Side-chain replacements in a minibinder against STN1

The target is the CST complex subunit STN1 from Rhynchospora.

Target sequence: MATCSSIMTYAKLLAAELLSVTVHPTTPPSFSLPRRTPSSISRAEILGIVVSLESKPRFLKFLLDDGTGCVPCILWLNPRLPPSDHDPTPAILRLQASRVRLGEQLRVRGRISVYRGTLQITVRDVLVERDPNMETFHRLECVRIAKRCYGLGKDDLGG

Starting minibinder: DIERIQYLRRQDKMLLDAITDTVMNNDTKSPKVQEILIFLLDTLVKVKAQLKEALQAAGNVIEIEQ

The two are predicted to dock like this:
């Protein structure tokens, strides 16, 4: 499967679920959710409302609230040098930064990381979700995925 | 300011929990279930709009952990 799979796959998660991952002390840290298939996760998709925002020249930090918890997110504003094929251009970074406003509903995709003992998402992609019902659909999708993979009850995901 | 935002966040959470429980515990093809879901979703839309307005008006009243 390696030759056909350059596709980045993001696990659709609730904040409570993301914040409960098992952190393995590898270098770099790795993460697992035993109730998911596959249990190893590295990339996440979260949908929530921006409830806090800190803007600095090199980064944008924000907090997404999806009703089950709050996920810290960091969007680095400096492009890597040398750029890789998978890195966003400076124009894309500026566009994504412009989408992050207090009270906006955002779909955020990125890598799961640890900073000072706290889980966060290092943001790859930010989309404004203009349909206010999409948070509900995201939550239901997360519950459906967990139910199909493990036969788990809703209590484990409902926060 | 912060009290209103926290109240709206609690309402948002309660509505999302209620919608999720309703979908997961009932036959969603039932007209009674659909009526309940329409009411909950309509209420959620109103709460989300109020929360967005409150957050934009108040600014950063919720701290990001360092």
């Amino acid at each position: 499967m390696a030759t056909c799979s350059s596709i980045m796959t993001y696990a659709k998660l609730l904040a409570a679920e993301l914040l409960s991952v098992t952190v393995h002390p590898t270098t770099p840290p790795s993460f697992s959710l035993p109730r998911r298939t596959p249990s190893s996760i590295s990339r996440a998709e979260i949908l929530g409302i921006v409830v806090s925002l800190e803007s600095k020249p090199r980064f944008l930090k924000f907090l997404l609230d999806d009703g089950t918890g709050c996920v810290p997110c960091i969007l680095w504003l400096n492009p890597r040098l040398p750029p890789s094929d998978h890195d966003p251009t400076p124009a894309i970074l500026r566009l994504q930064a412009s989408r992050v406003r207090l009270g906006e509903q955002l779909r955020v995709r990125g890598r799961i990381s640890v900073y000072r003992g706290t889980l966060q998402i290092t943001v790859r992609d930010v989309l404004v979700e203009r349909d206010p019902n999409m948070e509900t659909f995201h939550r239901l999708e997360c519950v459906r995925i967990a139910k199909r993979c493990y036969g788990l009850g809703k209590d484990d995901l409902g926060g | 300011d912060i009290e209103r935002i926290q109240y709206l966040r609690r309402q948002d959470k309660m509505l999302l929990d209620a919608i999720t429980d309703t979908v997961m515990n009932n036959d969603t093809k039932s007209p009674k279930v659909q009526e309940i879901l329409i009411f909950l979703l309509d209420t959620l839309v109103k709460v989300k709009a109020q929360l967005k307005e409150a957050l934009q008006a108040a600014g950063n009243v919720i701290e990001i952990e360092q």

All structures and binding outcomes here are computed, not measured.

The first trial is D12R/V61I/E63F. Binder D12, in helix 1, sits near the like-charged target E135. In the C-terminal tail, V61 has no steady contact and E63 grazes target S52 and L63. The predicted effect on target engagement is a large improvement, and all three replacements are kept. R12 forms salt bridges with target D65 and E135, hydrogen bonds to the D65 backbone and rests against I49 and D66. I61 and F63 make no steady contact, so turning repulsion into attraction at this acidic patch is the likeliest cause, though it is not tested alone.

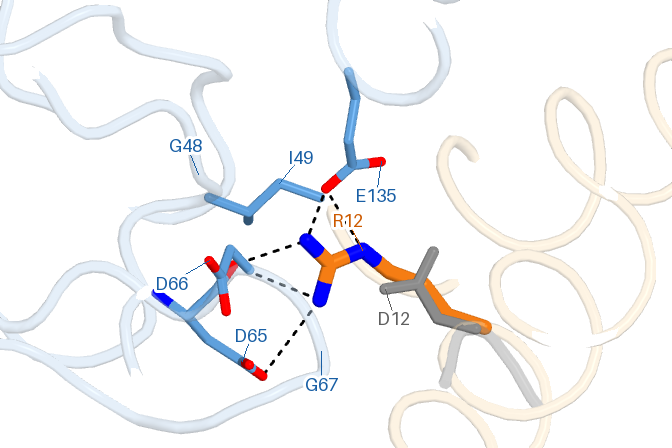
D12R near target I49, D65, D66 and E135, with the old side chain gray, the new one orange and target residues blue. The close-ups each come from a single predicted structure, whose polar contacts are dashed; the discussion ignores those that don't recur across predictions.

Next comes K13M/L16I/L41A. Binder K13 hydrogen bonds to the backbone of target G67, L16 lies against E135, and L41, in helix 2, against T136. Placed in the best design so far, the set is predicted to shift binding very unfavorably. I16 still meets E135 and adds R139, but M13 loses the hydrogen bond and A41 only brushes N133. Lost packing may contribute, as may the poorer helix former at position 16.

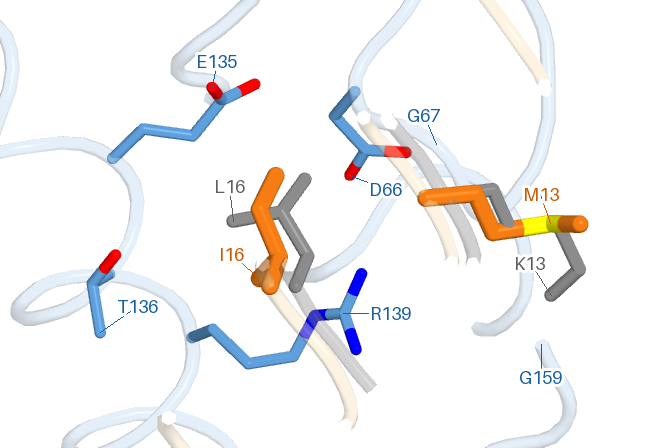
L16I and K13M near target G67, E135, T136 and R139.

K13Q/L16Y/M24D revisits the binder residues facing target G67 and E135, and adds M24, which lies against target V143 and K147. Per the model, it probably lowers affinity greatly, and no reliable binding arrangement emerges. Tyrosine may crowd the interface, and aspartate is a poor partner for valine's hydrocarbon surface.

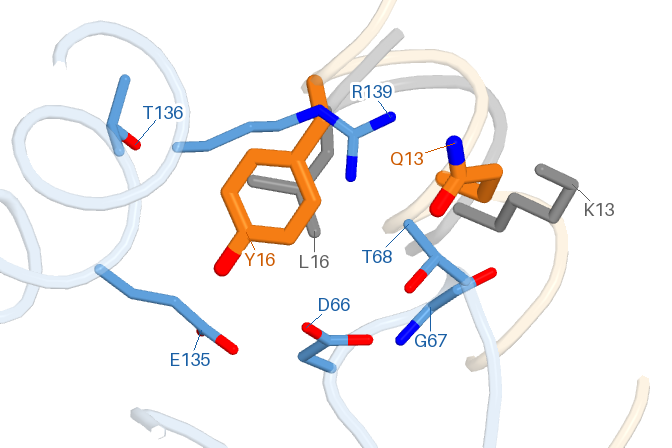
L16Y and K13Q near target G67, E135, T136 and R139.

E65H changes a tail residue that only skims target C70. Predicted engagement is comparable to the best design so far, and the replacement is not kept. H65 finds no steady partner, suggesting that this position contributes little.

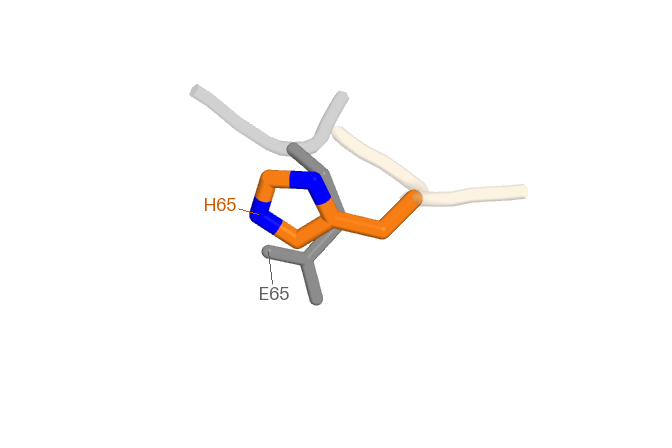
E65H, with no target residue close enough to draw.

In D1S/D17N/N60G, binder D1 has no steady contact, D17 forms a salt bridge with target R139, and N60 lies against target L53 and hydrogen bonds to its backbone. The set is predicted to shift binding favorably and is carried forward. N17 holds R139 through a hydrogen bond, S1 stays free, and G60 grazes V51 and L102. Binder I61 gains a backbone hydrogen bond with target V51. Glycine's flexibility may let the tail settle along this target strand.

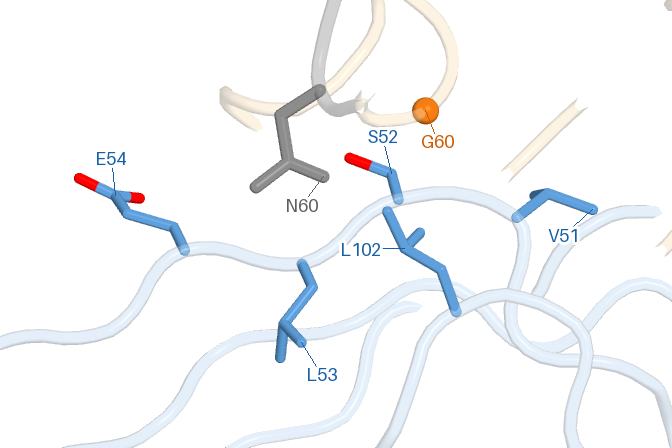
N60G near target V51, S52, L53 and L102.

L55K replaces a helix 2 leucine resting on target V51. According to the model, affinity probably falls sharply, and the binder cannot be placed with confidence. This single replacement is enough, presumably because it pushes a charge against a nonpolar surface.

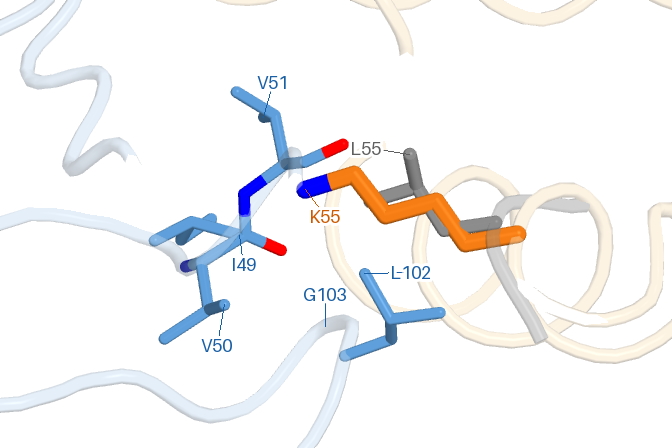
L55K laid onto the earlier design's pose, near target I49, V51 and L102.

The next trial is I19A/L44E/K52P. Binder I19 contacts target T136, L44 brushes E135 and T136, and K52 lies against G103 while pairing with E104. Predicted engagement is greatly reduced, with no dependable pose. Each change is a plausible cause: alanine removes packing, glutamate brings like charge near E135, and proline disrupts helices.

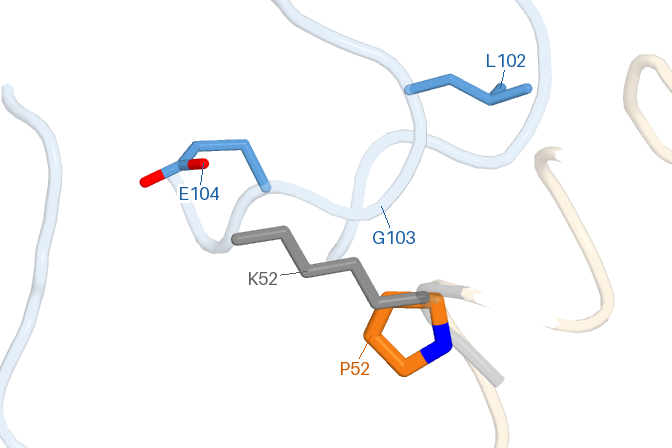
K52P near target L102, G103 and E104.

In N17D/K48M/I64L, binder N17 hydrogen bonds to target R139 and I64 grazes S52. K48 touches target I49, hydrogen bonds to Q105 and the P132 backbone, and forms a salt bridge with E135. Introduced into the best design so far, the set is predicted to weaken binding. D17 regains its salt bridge and L64 meets V51, but M48 offers only packing, against I49, P132 and E135. Losing the lysine's polar bonds is a likely cost, and the I61 backbone bond to V51 also disappears.

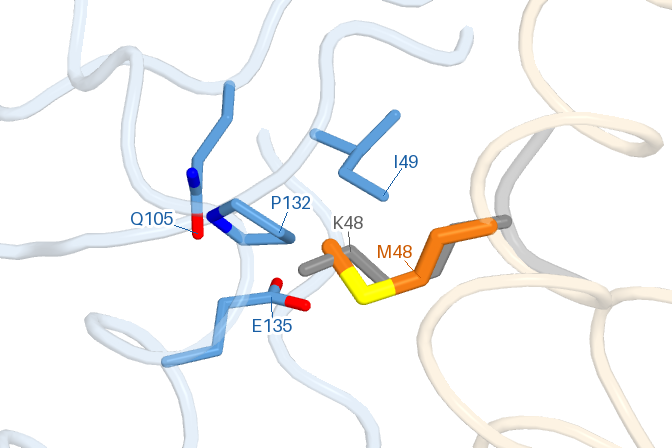
K48M near target I49, Q105, P132 and E135.

K48R/L55K/E65D alters that same lysine, the leucine on target V51, and binder E65, now near the like-charged target E54. Per the model, affinity probably drops steeply, and no convincing complex forms. L55K does this alone, so the trial says little about arginine at position 48.

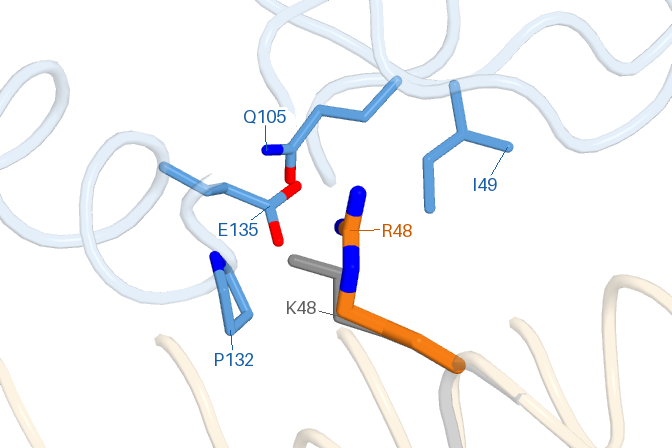
K48R laid onto the earlier design's pose, near target I49, Q105, P132 and E135.

I62P changes a tail residue that currently has no steady target contact. Predicted engagement improves, and the proline is kept. P62 itself only grazes target S52, but neighboring binder F63 now lies against S52, L53 and E54. Proline restricts the backbone and may hold the tail in a shape that suits the strand.

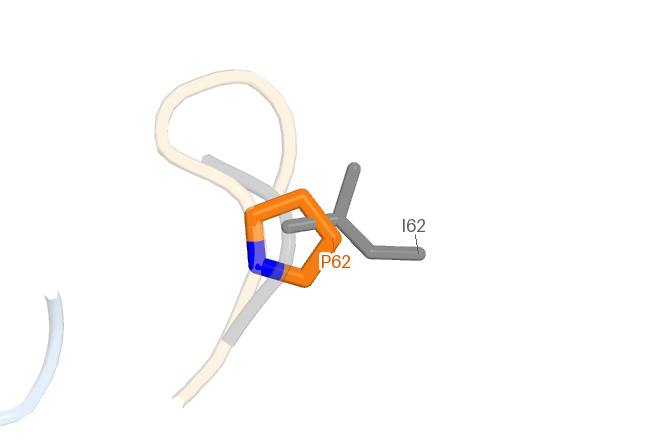
I62P, with no target residue close enough to draw.

R9N/R12N/Q66K replaces binder R9, which pairs with target D65, R12, which bridges D65 and E135, and Q66, which touches target L63. The set is predicted to shift binding strongly for the worse. N9 hydrogen bonds to D65, N12 just reaches G67 and E135, and K66 has no steady partner. Removing both positive charges from the acidic patch is the probable reason.

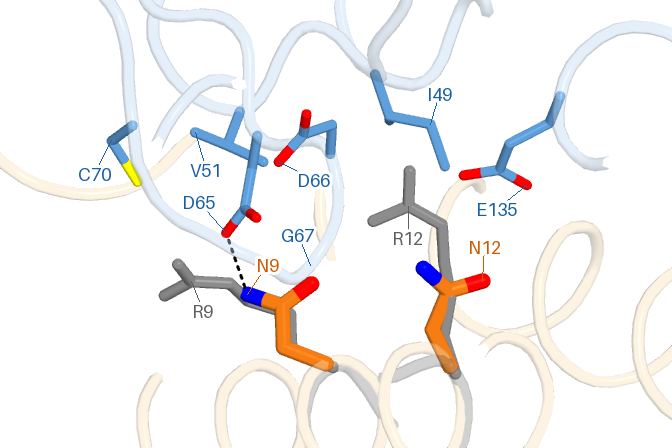
R12N and R9N near target I49, D65, D66 and E135.

R12K/G60N/I61N changes the bridging arginine again, along with G60, which skims target V51 and L102, and I61, which lies on V51 and makes backbone hydrogen bonds to V51 and S52. The model suggests that affinity is about unchanged, so the set is not adopted. K12 keeps the E135 salt bridge and the D65 backbone bond, suggesting that lysine can stand in. N60 grazes L102 and N61 loses its contacts, which leaves the lack of a penalty unexplained.

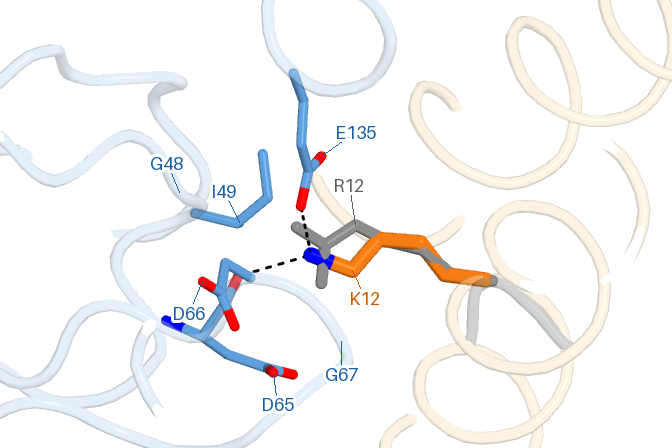
R12K near target I49, D65, D66 and E135.

R9K/K52D/L55M involves the binder residues that meet target D65, E104 and V51, respectively. Predicted engagement falls far below the best design so far. K9 preserves its salt bridge and M55 touches V51 and L102, while D52 loses the E104 pairing and only brushes L102 and G103. An acid near E104 may be repelled, although the methionine could share the blame.

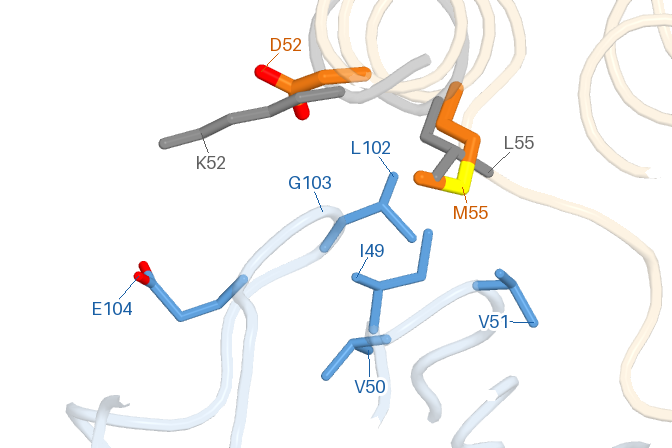
L55M and K52D near target V51, L102, G103 and E104.

In R12I/V23A/L51F, binder R12 bridges the acidic patch, V23 rests on target L140, and L51 grazes I49. The set is predicted to shift binding unfavorably. A23 still meets L140 and F51 gains packing against I49 and V51, but I12 retains only a light touch on I49. The extra nonpolar contact apparently fails to make up for the lost salt bridges.

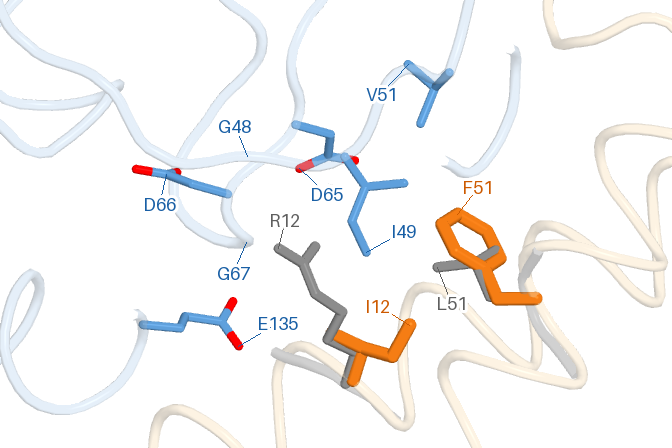
R12I and L51F near target I49, V51, D65 and E135.

T20Q/L44T/K52N changes binder T20, against target L140, L44, at the edge of E135 and T136, and K52, paired with E104. Per the model, affinity probably stays about level, and nothing is carried forward. Q20 hydrogen bonds to R139 and touches V143, while T44 skims E135 and N52 skims L102 and G103. The E104 salt bridge seems dispensable here, unless the glutamine compensates.

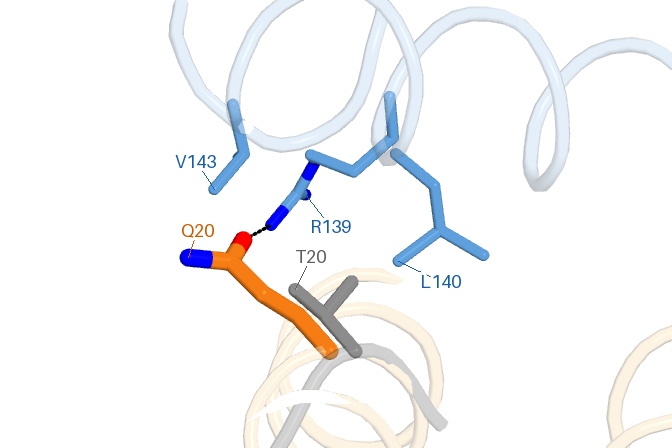
T20Q near target R139, L140 and V143.

In T20L/D21Q/L55I, binder T20 contacts target L140, D21 forms a salt bridge with K154, and L55 covers V51. Predicted engagement is comparable, so the best design so far stands. L20 meets V143, Q21 has no steady partner, and I55 touches V51, L102 and G103. Isoleucine may be tolerated because it matches leucine in size and nonpolar character.

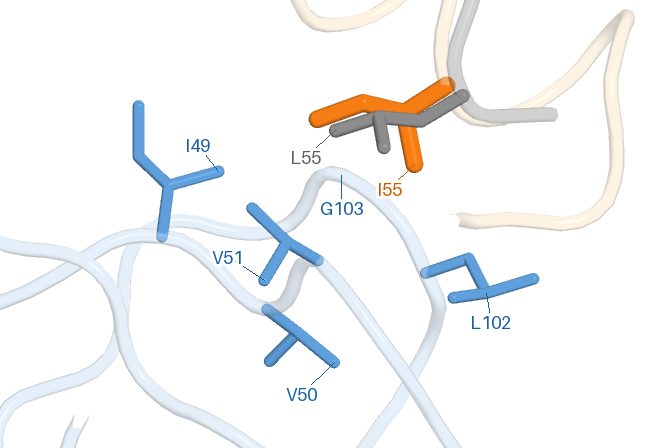
L55I near target V51, L102 and G103.

R12N/L41A/L55F replaces the arginine between target D65 and E135, a leucine that now only brushes N133 and T136, and the leucine on V51. The set is predicted to weaken binding substantially. N12 makes a hydrogen bond to E135 but no salt bridge, A41 loses contact, and F55 spreads over V51, L102 and G103. Lost charge is again a suspect, though the smaller alanine and bulkier ring may both contribute.

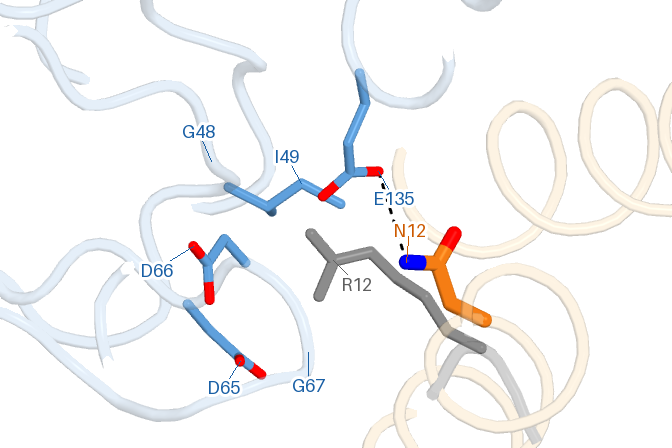
R12N near target I49, D65, D66 and E135.

L55M now tests one change to the leucine on target V51. According to the model, it probably lowers affinity. M55 reaches V50 as well as V51, but binder Q56 no longer rests against target L102. Nonpolar character alone seems insufficient, and a compact, branched side chain may fit better than a long, flexible one.

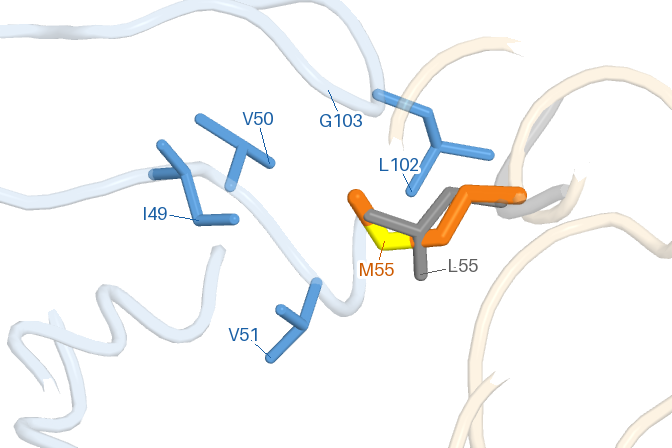
L55M near target V50, V51 and L102.

R12K/I61V/F63E alters the arginine at the acidic patch, the isoleucine along target V51 and S52, and F63, which lies across target S52 to E54 and K61 to L63. Predicted engagement is about the same, and the set is not kept. K12 again pairs with E135, and V61 preserves the backbone bonds. E63 loses the ring's contacts at no evident cost, so broad contact need not mean a large contribution.

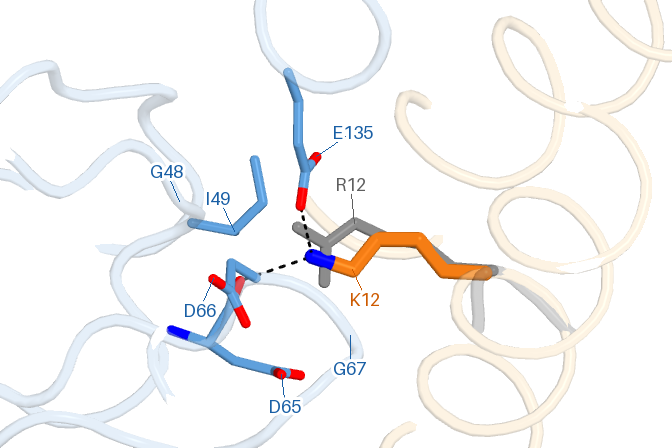
R12K near target I49, D65, D66 and E135.

The best design overall carries D1S/D12R/D17N/N60G/V61I/I62P/E63F. It is predicted to bind far better than the starting minibinder, with a confidently modelled interface.

Final minibinder: SIERIQYLRRQRKMLLNAITDTVMNNDTKSPKVQEILIFLLDTLVKVKAQLKEALQAAGGIPFIEQ

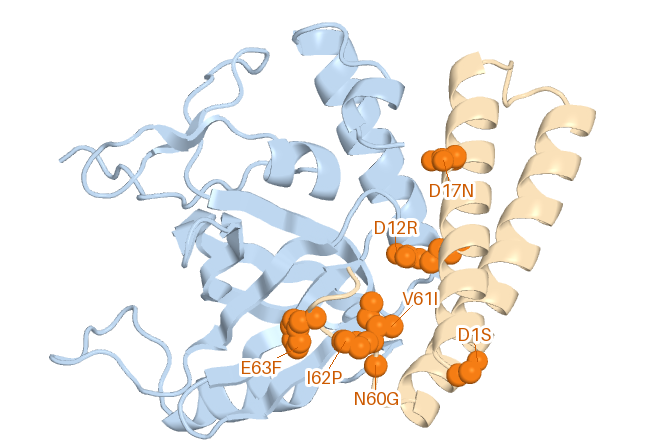
The final complex, with the target pale blue, the binder pale orange and side chains that differ from the start as orange spheres.

The predictions favor positive charge facing target D65 and E135: arginine or lysine at binder position 12, supported by a basic residue at 9 and by K48, which also bonds to Q105 and P132. They favor leucine, or possibly isoleucine, at position 55 against target V51. Along the target helix from E135 to R144, the best design retains nonpolar L16, I19, V23 and M24, although these are changed only in combinations. In the tail, proline at 62 helps, probably by shaping the backbone, while positions 61, 63 and 65 appear more tolerant.

The predictions argue against lysine or methionine at 55 and, less directly, against an acidic or neutral residue at 12, loss of the charge at 48, aspartate or proline at 52, and alanine at 41. The salt bridges to target E104 and K154 look less essential than those at the acidic patch.